Biochemist: What is the target?

Structural biologist: It is a bacterial protein annotated as containing a putative MazG NTP pyrophosphohydrolase catalytic core domain. The site is a largely helical surface, rich in leucine and dotted with polar residues.

Biochemist: The binder is an 86-residue minibinder, and these are the sequences.

Target: MAVEVRDELSLALKIAGFSADTASLPMHLSEIEEEASTVLDLFTVLRSHAYRGDASATQETLAELAIALEHLLHHVNEALPGLQKELDIEPE

Starting binder: SKAIKELVKFLRFLVKLLKELIKAVKEFLKKMNNMDDEQAEEARKELVKAFDEIVEIFSDKDPDDIMKRYKKASKEFEKIMKKLNQ

Co-folded model of the target and the binder:
Amino acid sequence: MAVEVRDELSLALKIAGFSADTASLPMHLSEIEEEASTVLDLFTVLRSHAYRGDASATQETLAELAIALEHLLHHVNEALPGLQKELDIEPE
Amino acid sequence: SKAIKELVKFLRFLVKLLKELIKAVKEFLKKMNNMDDEQAEEARKELVKAFDEIVEIFSDKDPDDIMKRYKKASKEFEKIMKKLNQ
């Protein structure tokens, strides 16, 4: 389990001093990890329901998964501008 | 700085993956009400295969392996969507 790089990045950004934009970045990274964990948990539940052939539970879990995936996408989209700003991404 | 660069690459990849995954899940949900039992069973098996590859993406640190798993997952979702549209 190797999320140590992400945890170190969040801590380093917090310590390095903050604008309002950079102050919100650790929150978005934490929410990304939390929502990703939710997605993986739902995935485990989905496998269980599919293994049992429970179509109704599978459908309910897929609906929950769609919501969790949309939340994860939202948090990723919120984190990217701040991370882009921290990078010098000038071409060549 | 290098760690942030790699995180940005991963998050950009994750945006692309999530968009395709959300689309596939929503299309699958839309079509579940019209599947017979045999179609539903096969579709569930293919869905689990695709998600198994996605779960492994979160375990990998090697960018080449991540892209390989993404390509496999995308192929499995394409198979599901083709069966649902037949």

Structural biologist: The binder's first helix runs along the target from L87 to Q59, and its second covers the target from L40 to L65. Every structure and binding outcome here is computed, with no measurement behind it.

Biochemist: The starting binder is our first working design. Would you expect L11F/F28T/L29M/D52F to loosen its hold on the target?

Structural biologist: Yes, the predicted hold is far looser. Binder L11 rests against target V76 and L80, binder F28 and L29 against target L62, and binder D52 forms a salt bridge with target R47. The variant has no reliable placement, so I can neither describe new contacts nor single out a culprit.

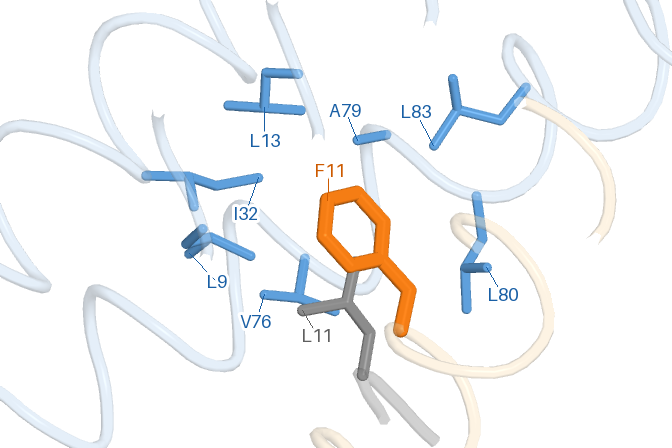
L11F near target V76, L80 and L83, with the old side chain gray, the new one orange and target residues blue. The close-ups each come from a single predicted structure, whose polar contacts are dashed; some don't hold up in repeat predictions, and the text doesn't count them.

Biochemist: I'm tempted to drop R12Y/N33L from the panel. Would that mean missing a better binder?

Structural biologist: No, drop it; predicted binding declines. Binder R12 lies against target L80 and hydrogen-bonds to Q84, while binder N33 only grazes target Q59. Losing arginine's long polar reach may matter, but the new complex is too uncertain to tell.

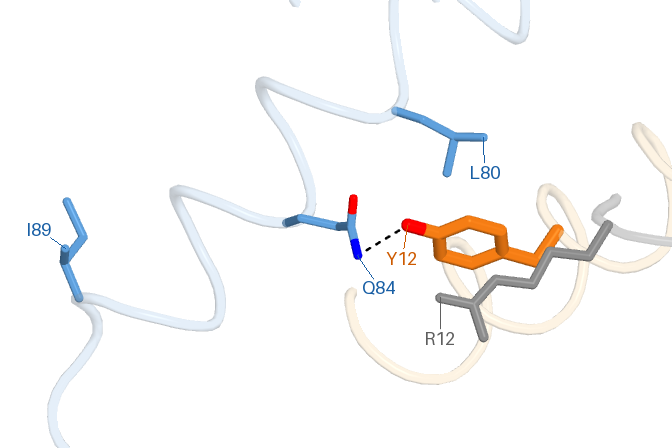
R12Y with target L80, Q84 and I89.

Biochemist: Does R44I make the binder stick better?

Structural biologist: Yes, it greatly improves predicted binding and becomes the working design. The arginine, on the second helix, touches target A50, G53 and T58 without a salt bridge. Isoleucine keeps A50 and T58, and binder K19 now meets target L73. I infer that a compact hydrophobe suits these small, uncharged neighbours better than a flexible charge.

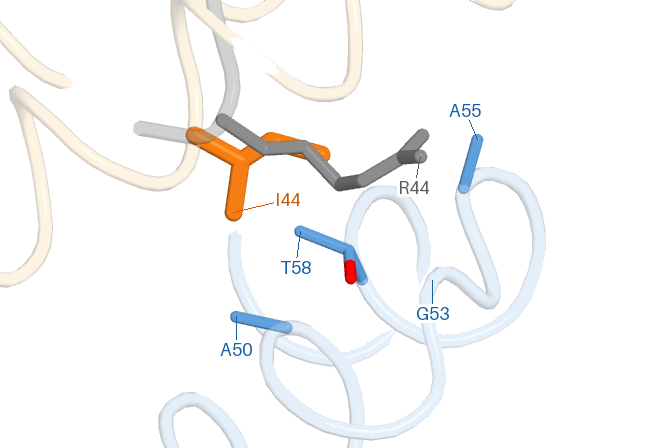
R44I with target A50, G53, A55 and T58.

Biochemist: What's E41Q likely to do to binding?

Structural biologist: Likely nothing, by the prediction, so it isn't carried forward. Binder E41 has no lasting target contact, and glutamine merely brushes target G53. The charge seems unimportant at this edge.

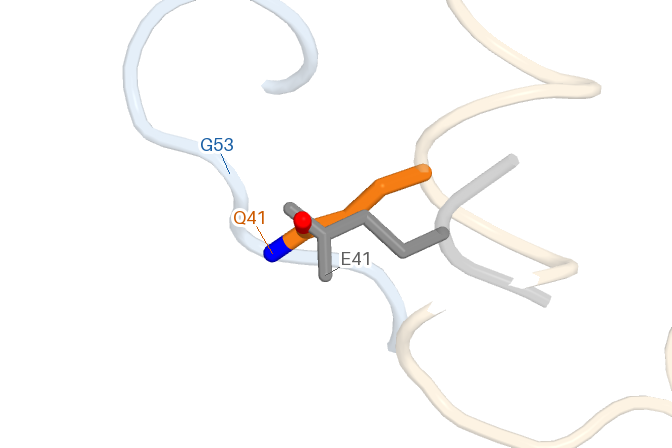
E41Q beside target G53.

Biochemist: Is I4A/V25G a poorer binder than the working design?

Structural biologist: Yes, a far poorer one in the model. Alanine still reaches target L87, but glycine gives up the valine's contacts with target L62 and A66. Binder K5 and L21 also lose contacts, although V8 and R12 gain some near the target's C-terminus. Glycine may leave a cavity and weaken the helix, but its effect isn't isolated.

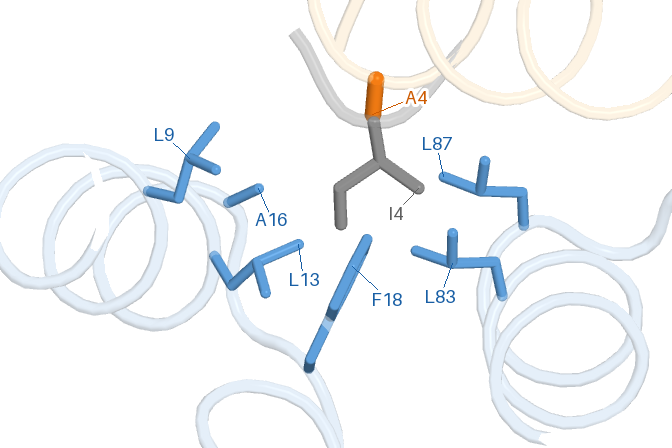
I4A with target F18, L83 and L87.

Biochemist: Would you expect L11D/L21R to loosen the hold?

Structural biologist: Yes, it loosens sharply in the prediction, with no dependable docking. Binder L11 sits against target V76 and L80, and binder L21 against target L69. Both changes put charge on a hydrophobic surface, where shedding water is probably costly.

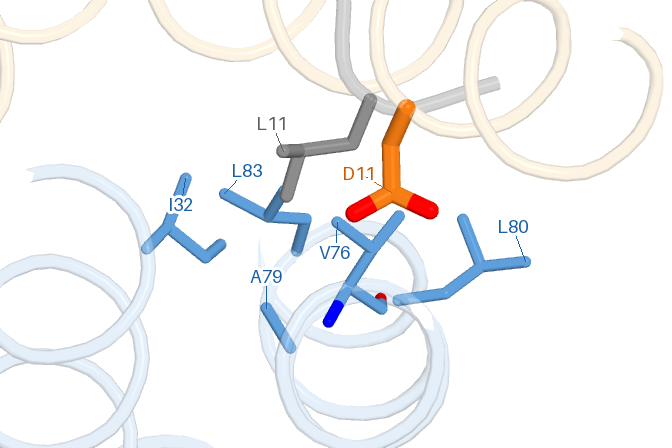
L11D with target V76, L80 and L83.

Biochemist: Would dropping K2Q mean missing a better binder?

Structural biologist: No, it is predicted to bind about the same, and we leave it out. Neither lysine nor glutamine engages the target steadily from this spot at the start of the first helix.

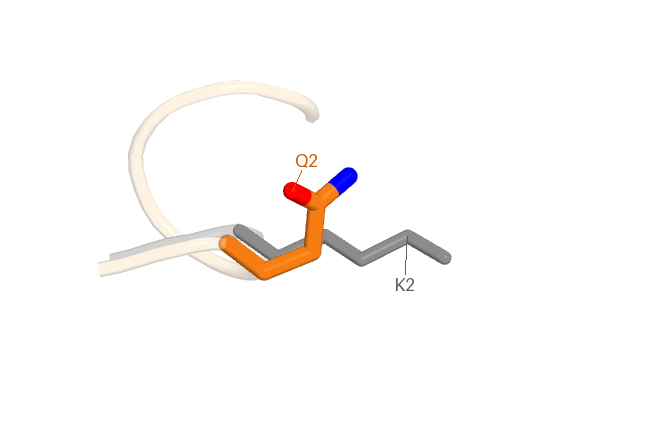
K2Q, with no target residue near enough to draw.

Biochemist: Does I4L/V8I/I22T/V55I help the binder stick?

Structural biologist: No, it makes predicted binding much worse. Binder L4 adds target F18, L83 and E86, while I8 and I55 keep their predecessors' partners. Binder T22, though, retains only target E70, losing L69 and L73. I suspect the smaller, polar threonine covers those leucines poorly, though the other changes could contribute.

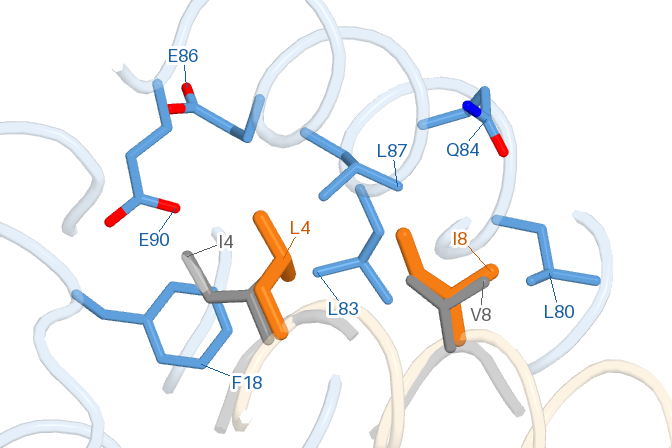
I4L and V8I with target F18, L83, E86 and L87.

Biochemist: What's S1M/L14Q/D52K/K61Q likely to do?

Structural biologist: Likely diminish binding greatly; the prediction settles on no convincing complex. Binder S1 and L14 barely meet the target, and K61 has no steady partner. D52K swaps a salt bridge for a like charge facing target R47, making it a plausible but unproven cause.

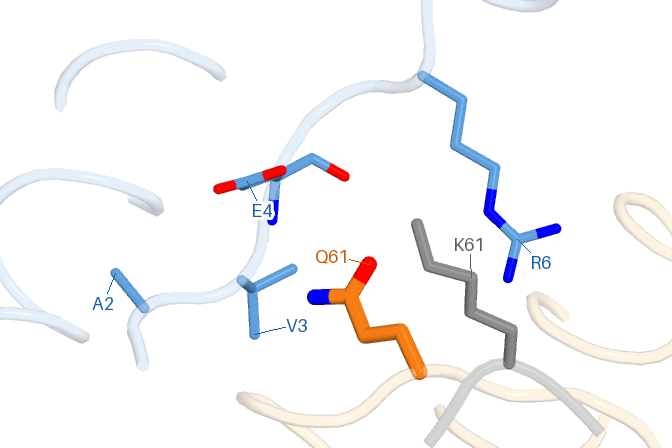
K61Q near target V3, E4 and R6, with the variant overlaid on the earlier design's pose.

Biochemist: Is S1H/A3Y/I4V/V15Y a poorer binder than the working design?

Structural biologist: Yes, it is predicted to be poorer. Binder H1 stays marginal, Y3 trades target L9 for F18, and V4 adds target F18 to L87. Binder Y15 keeps target L73 but exchanges V76 for N77. Tyrosine may be too bulky there, though the contacts don't settle it.

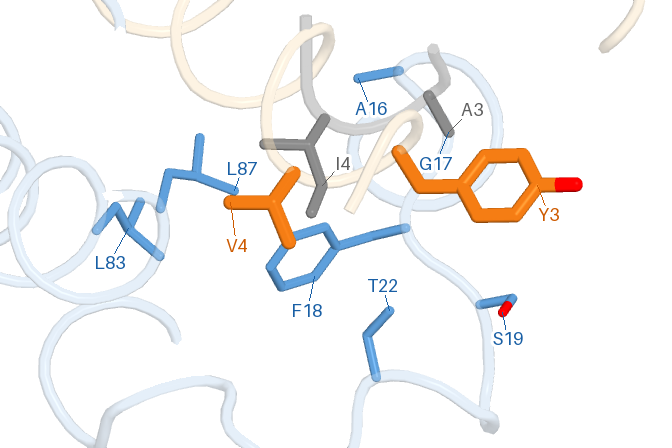
I4V and A3Y with target A16, F18 and L87.

Biochemist: Would you expect N33P/V55Q to weaken the grip?

Structural biologist: Yes, the modelled grip weakens. In the working design binder N33 hydrogen-bonds to target Q59; proline loses that and tends to disrupt helices. Binder Q55 gives up the valine's contacts with target L40 and F43 for a hydrogen bond to R47. That bond and new contacts at binder S1 and I4 apparently don't compensate.

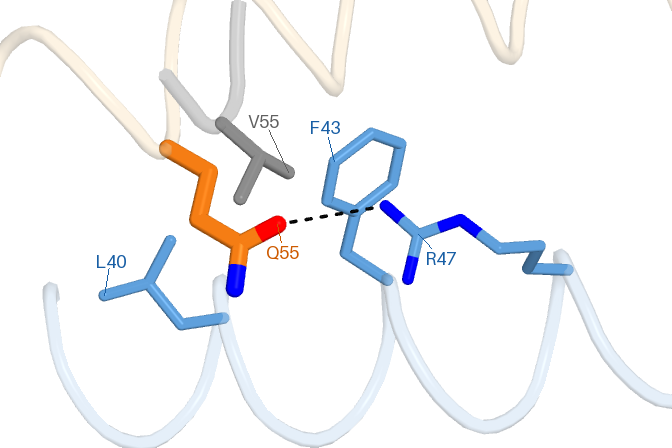
V55Q with target L40, F43 and R47.

Biochemist: If I drop D52I, am I missing a better binder?

Structural biologist: No, drop it; predicted binding falls steeply. The salt bridge to target R47 disappears, and isoleucine finds no stable contact instead. This lone change suggests the charge pair matters, which fits the earlier variants carrying phenylalanine or lysine here.

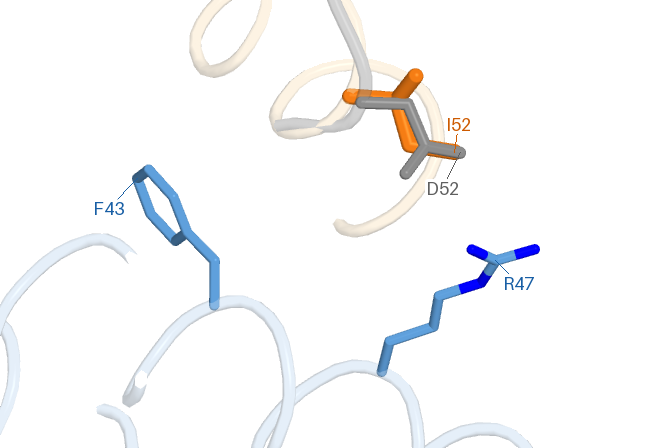
D52I with target F43 and R47.

Biochemist: Does K5E/F28Y make the binder stick better?

Structural biologist: No, computed binding is much worse. Binder E5 still touches target L87, and Y28 still touches target L62. Binder L47 loses that L62, while I44 gains it and I4 gains target A16. These shifts don't explain the size of the drop. A buried hydroxyl, or a new negative charge near target E92, might.

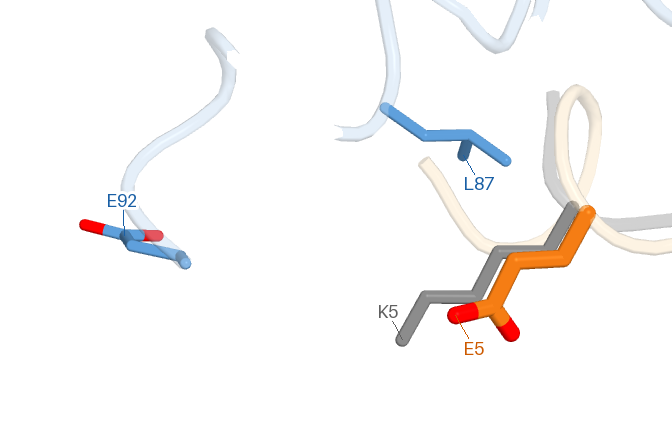
K5E with target L87 and E92.

Biochemist: What's I22R/K61E likely to do to binding?

Structural biologist: Likely diminish it greatly, and the predicted arrangement is unreliable. Binder I22 spans target L69, E70 and L73, whereas K61 sits in a loop without a steady partner. Arginine might pair with target E70 but probably suits the leucines badly. The charge reversal in the loop could also hurt.

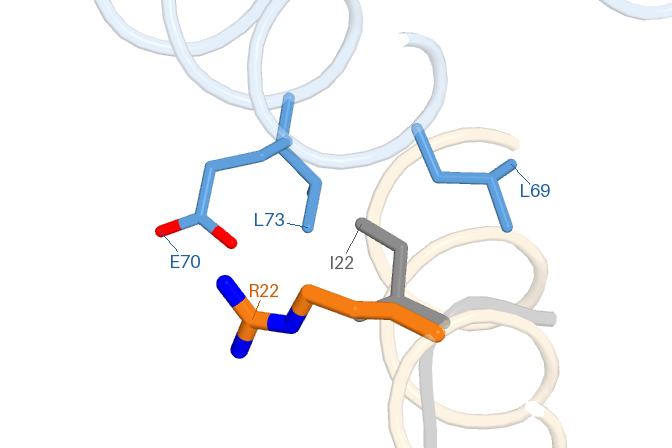
I22R with target L69, E70 and L73.

Biochemist: Is L21E a poorer binder than the working design?

Structural biologist: Yes, poorer by prediction. Glutamate still touches target L69, as leucine does, so the contact survives but its chemistry changes. A charge seems unwelcome against that leucine, consistent with the variant containing L21R.

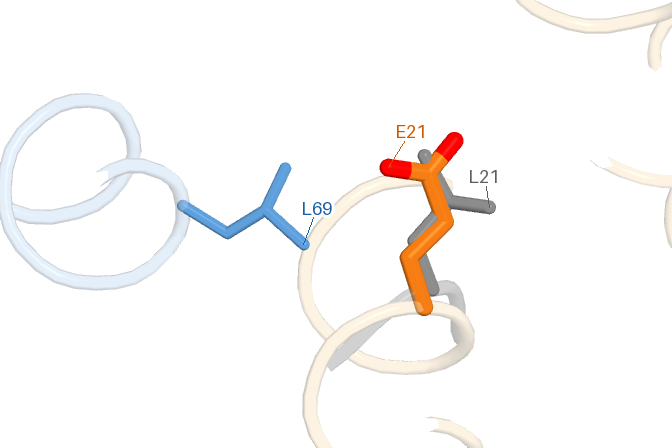
L21E against target L69.

Biochemist: Would you expect I4L/N33D/D37E/D60E to loosen the hold?

Structural biologist: No, it tightens the predicted hold, and all four changes enter the working design. Binder L4 keeps target L87 and adds A16 and F18. Binder D33 preserves the hydrogen bond to target Q59, while positions 37 and 60 stay clear of the interface. Broader hydrophobic contact may help, but I4L also appears in a much poorer variant, so I can't credit it alone.

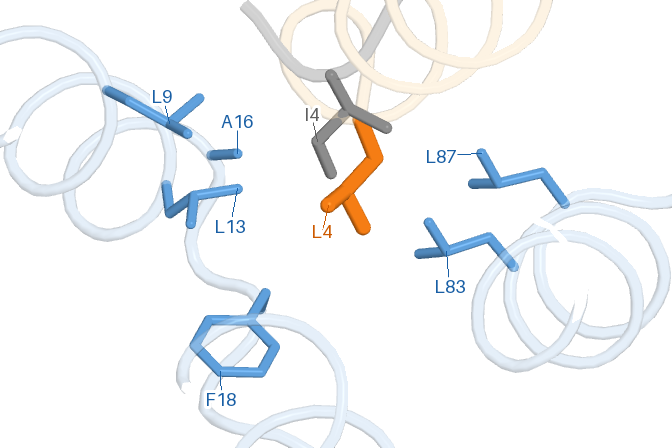
I4L with target A16, F18 and L87.

Biochemist: I'm tempted to drop A3E/K5R. Would I miss a better binder?

Structural biologist: Yes, keep it; it is predicted to bind better and becomes the working design. Binder K5 only skims target L87 and I89, whereas arginine rests on L87 and hydrogen-bonds to its backbone. Binder E3 gives up the alanine's contact with target A16 and just grazes target L11 and A12. Elsewhere, binder K61 gains a salt bridge to target E4, and L4 loses target F18. The new polar links may explain the gain, but the two changes aren't separated.

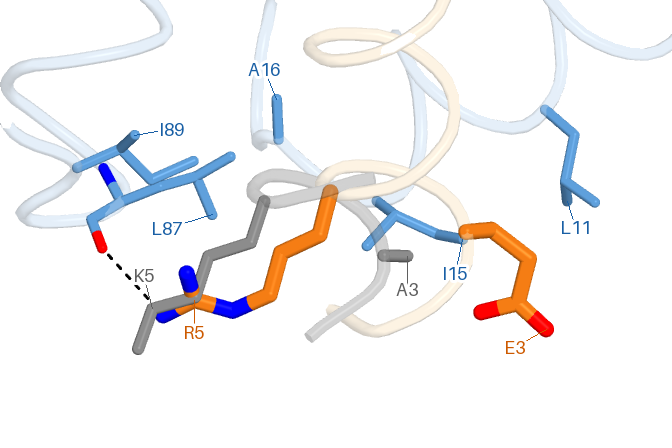
K5R and A3E with target L11, A16, L87 and I89.

Biochemist: Which design is best overall?

Structural biologist: That one, carrying A3E/I4L/K5R/N33D/D37E/R44I/D60E. It is predicted to bind far better than the start, with a confidently modelled interface.

Final binder: SKELRELVKFLRFLVKLLKELIKAVKEFLKKMDNMDEEQAEEAIKELVKAFDEIVEIFSEKDPDDIMKRYKKASKEFEKIMKKLNQ

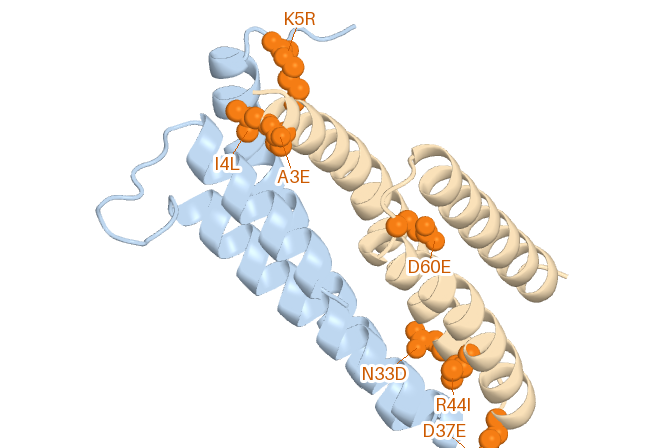
The whole final complex, with the target pale blue, the binder pale orange and side chains that differ from the start as orange spheres.

Biochemist: So what does this target want from a binder?

Structural biologist: The predictions favor a continuous hydrophobic face on the first helix. Binder L4, V8, L11, V15, L18, L21, I22, V25, F28 and L29 cover the target from L87 through V76, L73 and L69 to L62. On the second helix, binder L47, F51, V55 and F58 extend that cover across target L62, L46, F43 and L40.

Single changes give the firmest lessons about the binder: a compact hydrophobe at 44 beside target A50 and T58, an aspartate at 52 facing target R47, and a leucine at 21 against target L69. Around that core, the best model pairs binder R5 with the backbone of target L87, R12 with target E92, K26 with target E70, D33 with target Q59 and K61 with target E4, though none of these is tested alone. Binder positions 2 and 41 tolerate glutamine without predicted gain.

Above all, the predictions argue against breaking the salt bridge to target R47 or placing charge on the hydrophobic face. Less certainly, since the changes come in groups, they disfavor glycine at binder position 25, proline at 33, polar side chains at 22 and 55, and added aromatic bulk at 11 and 15.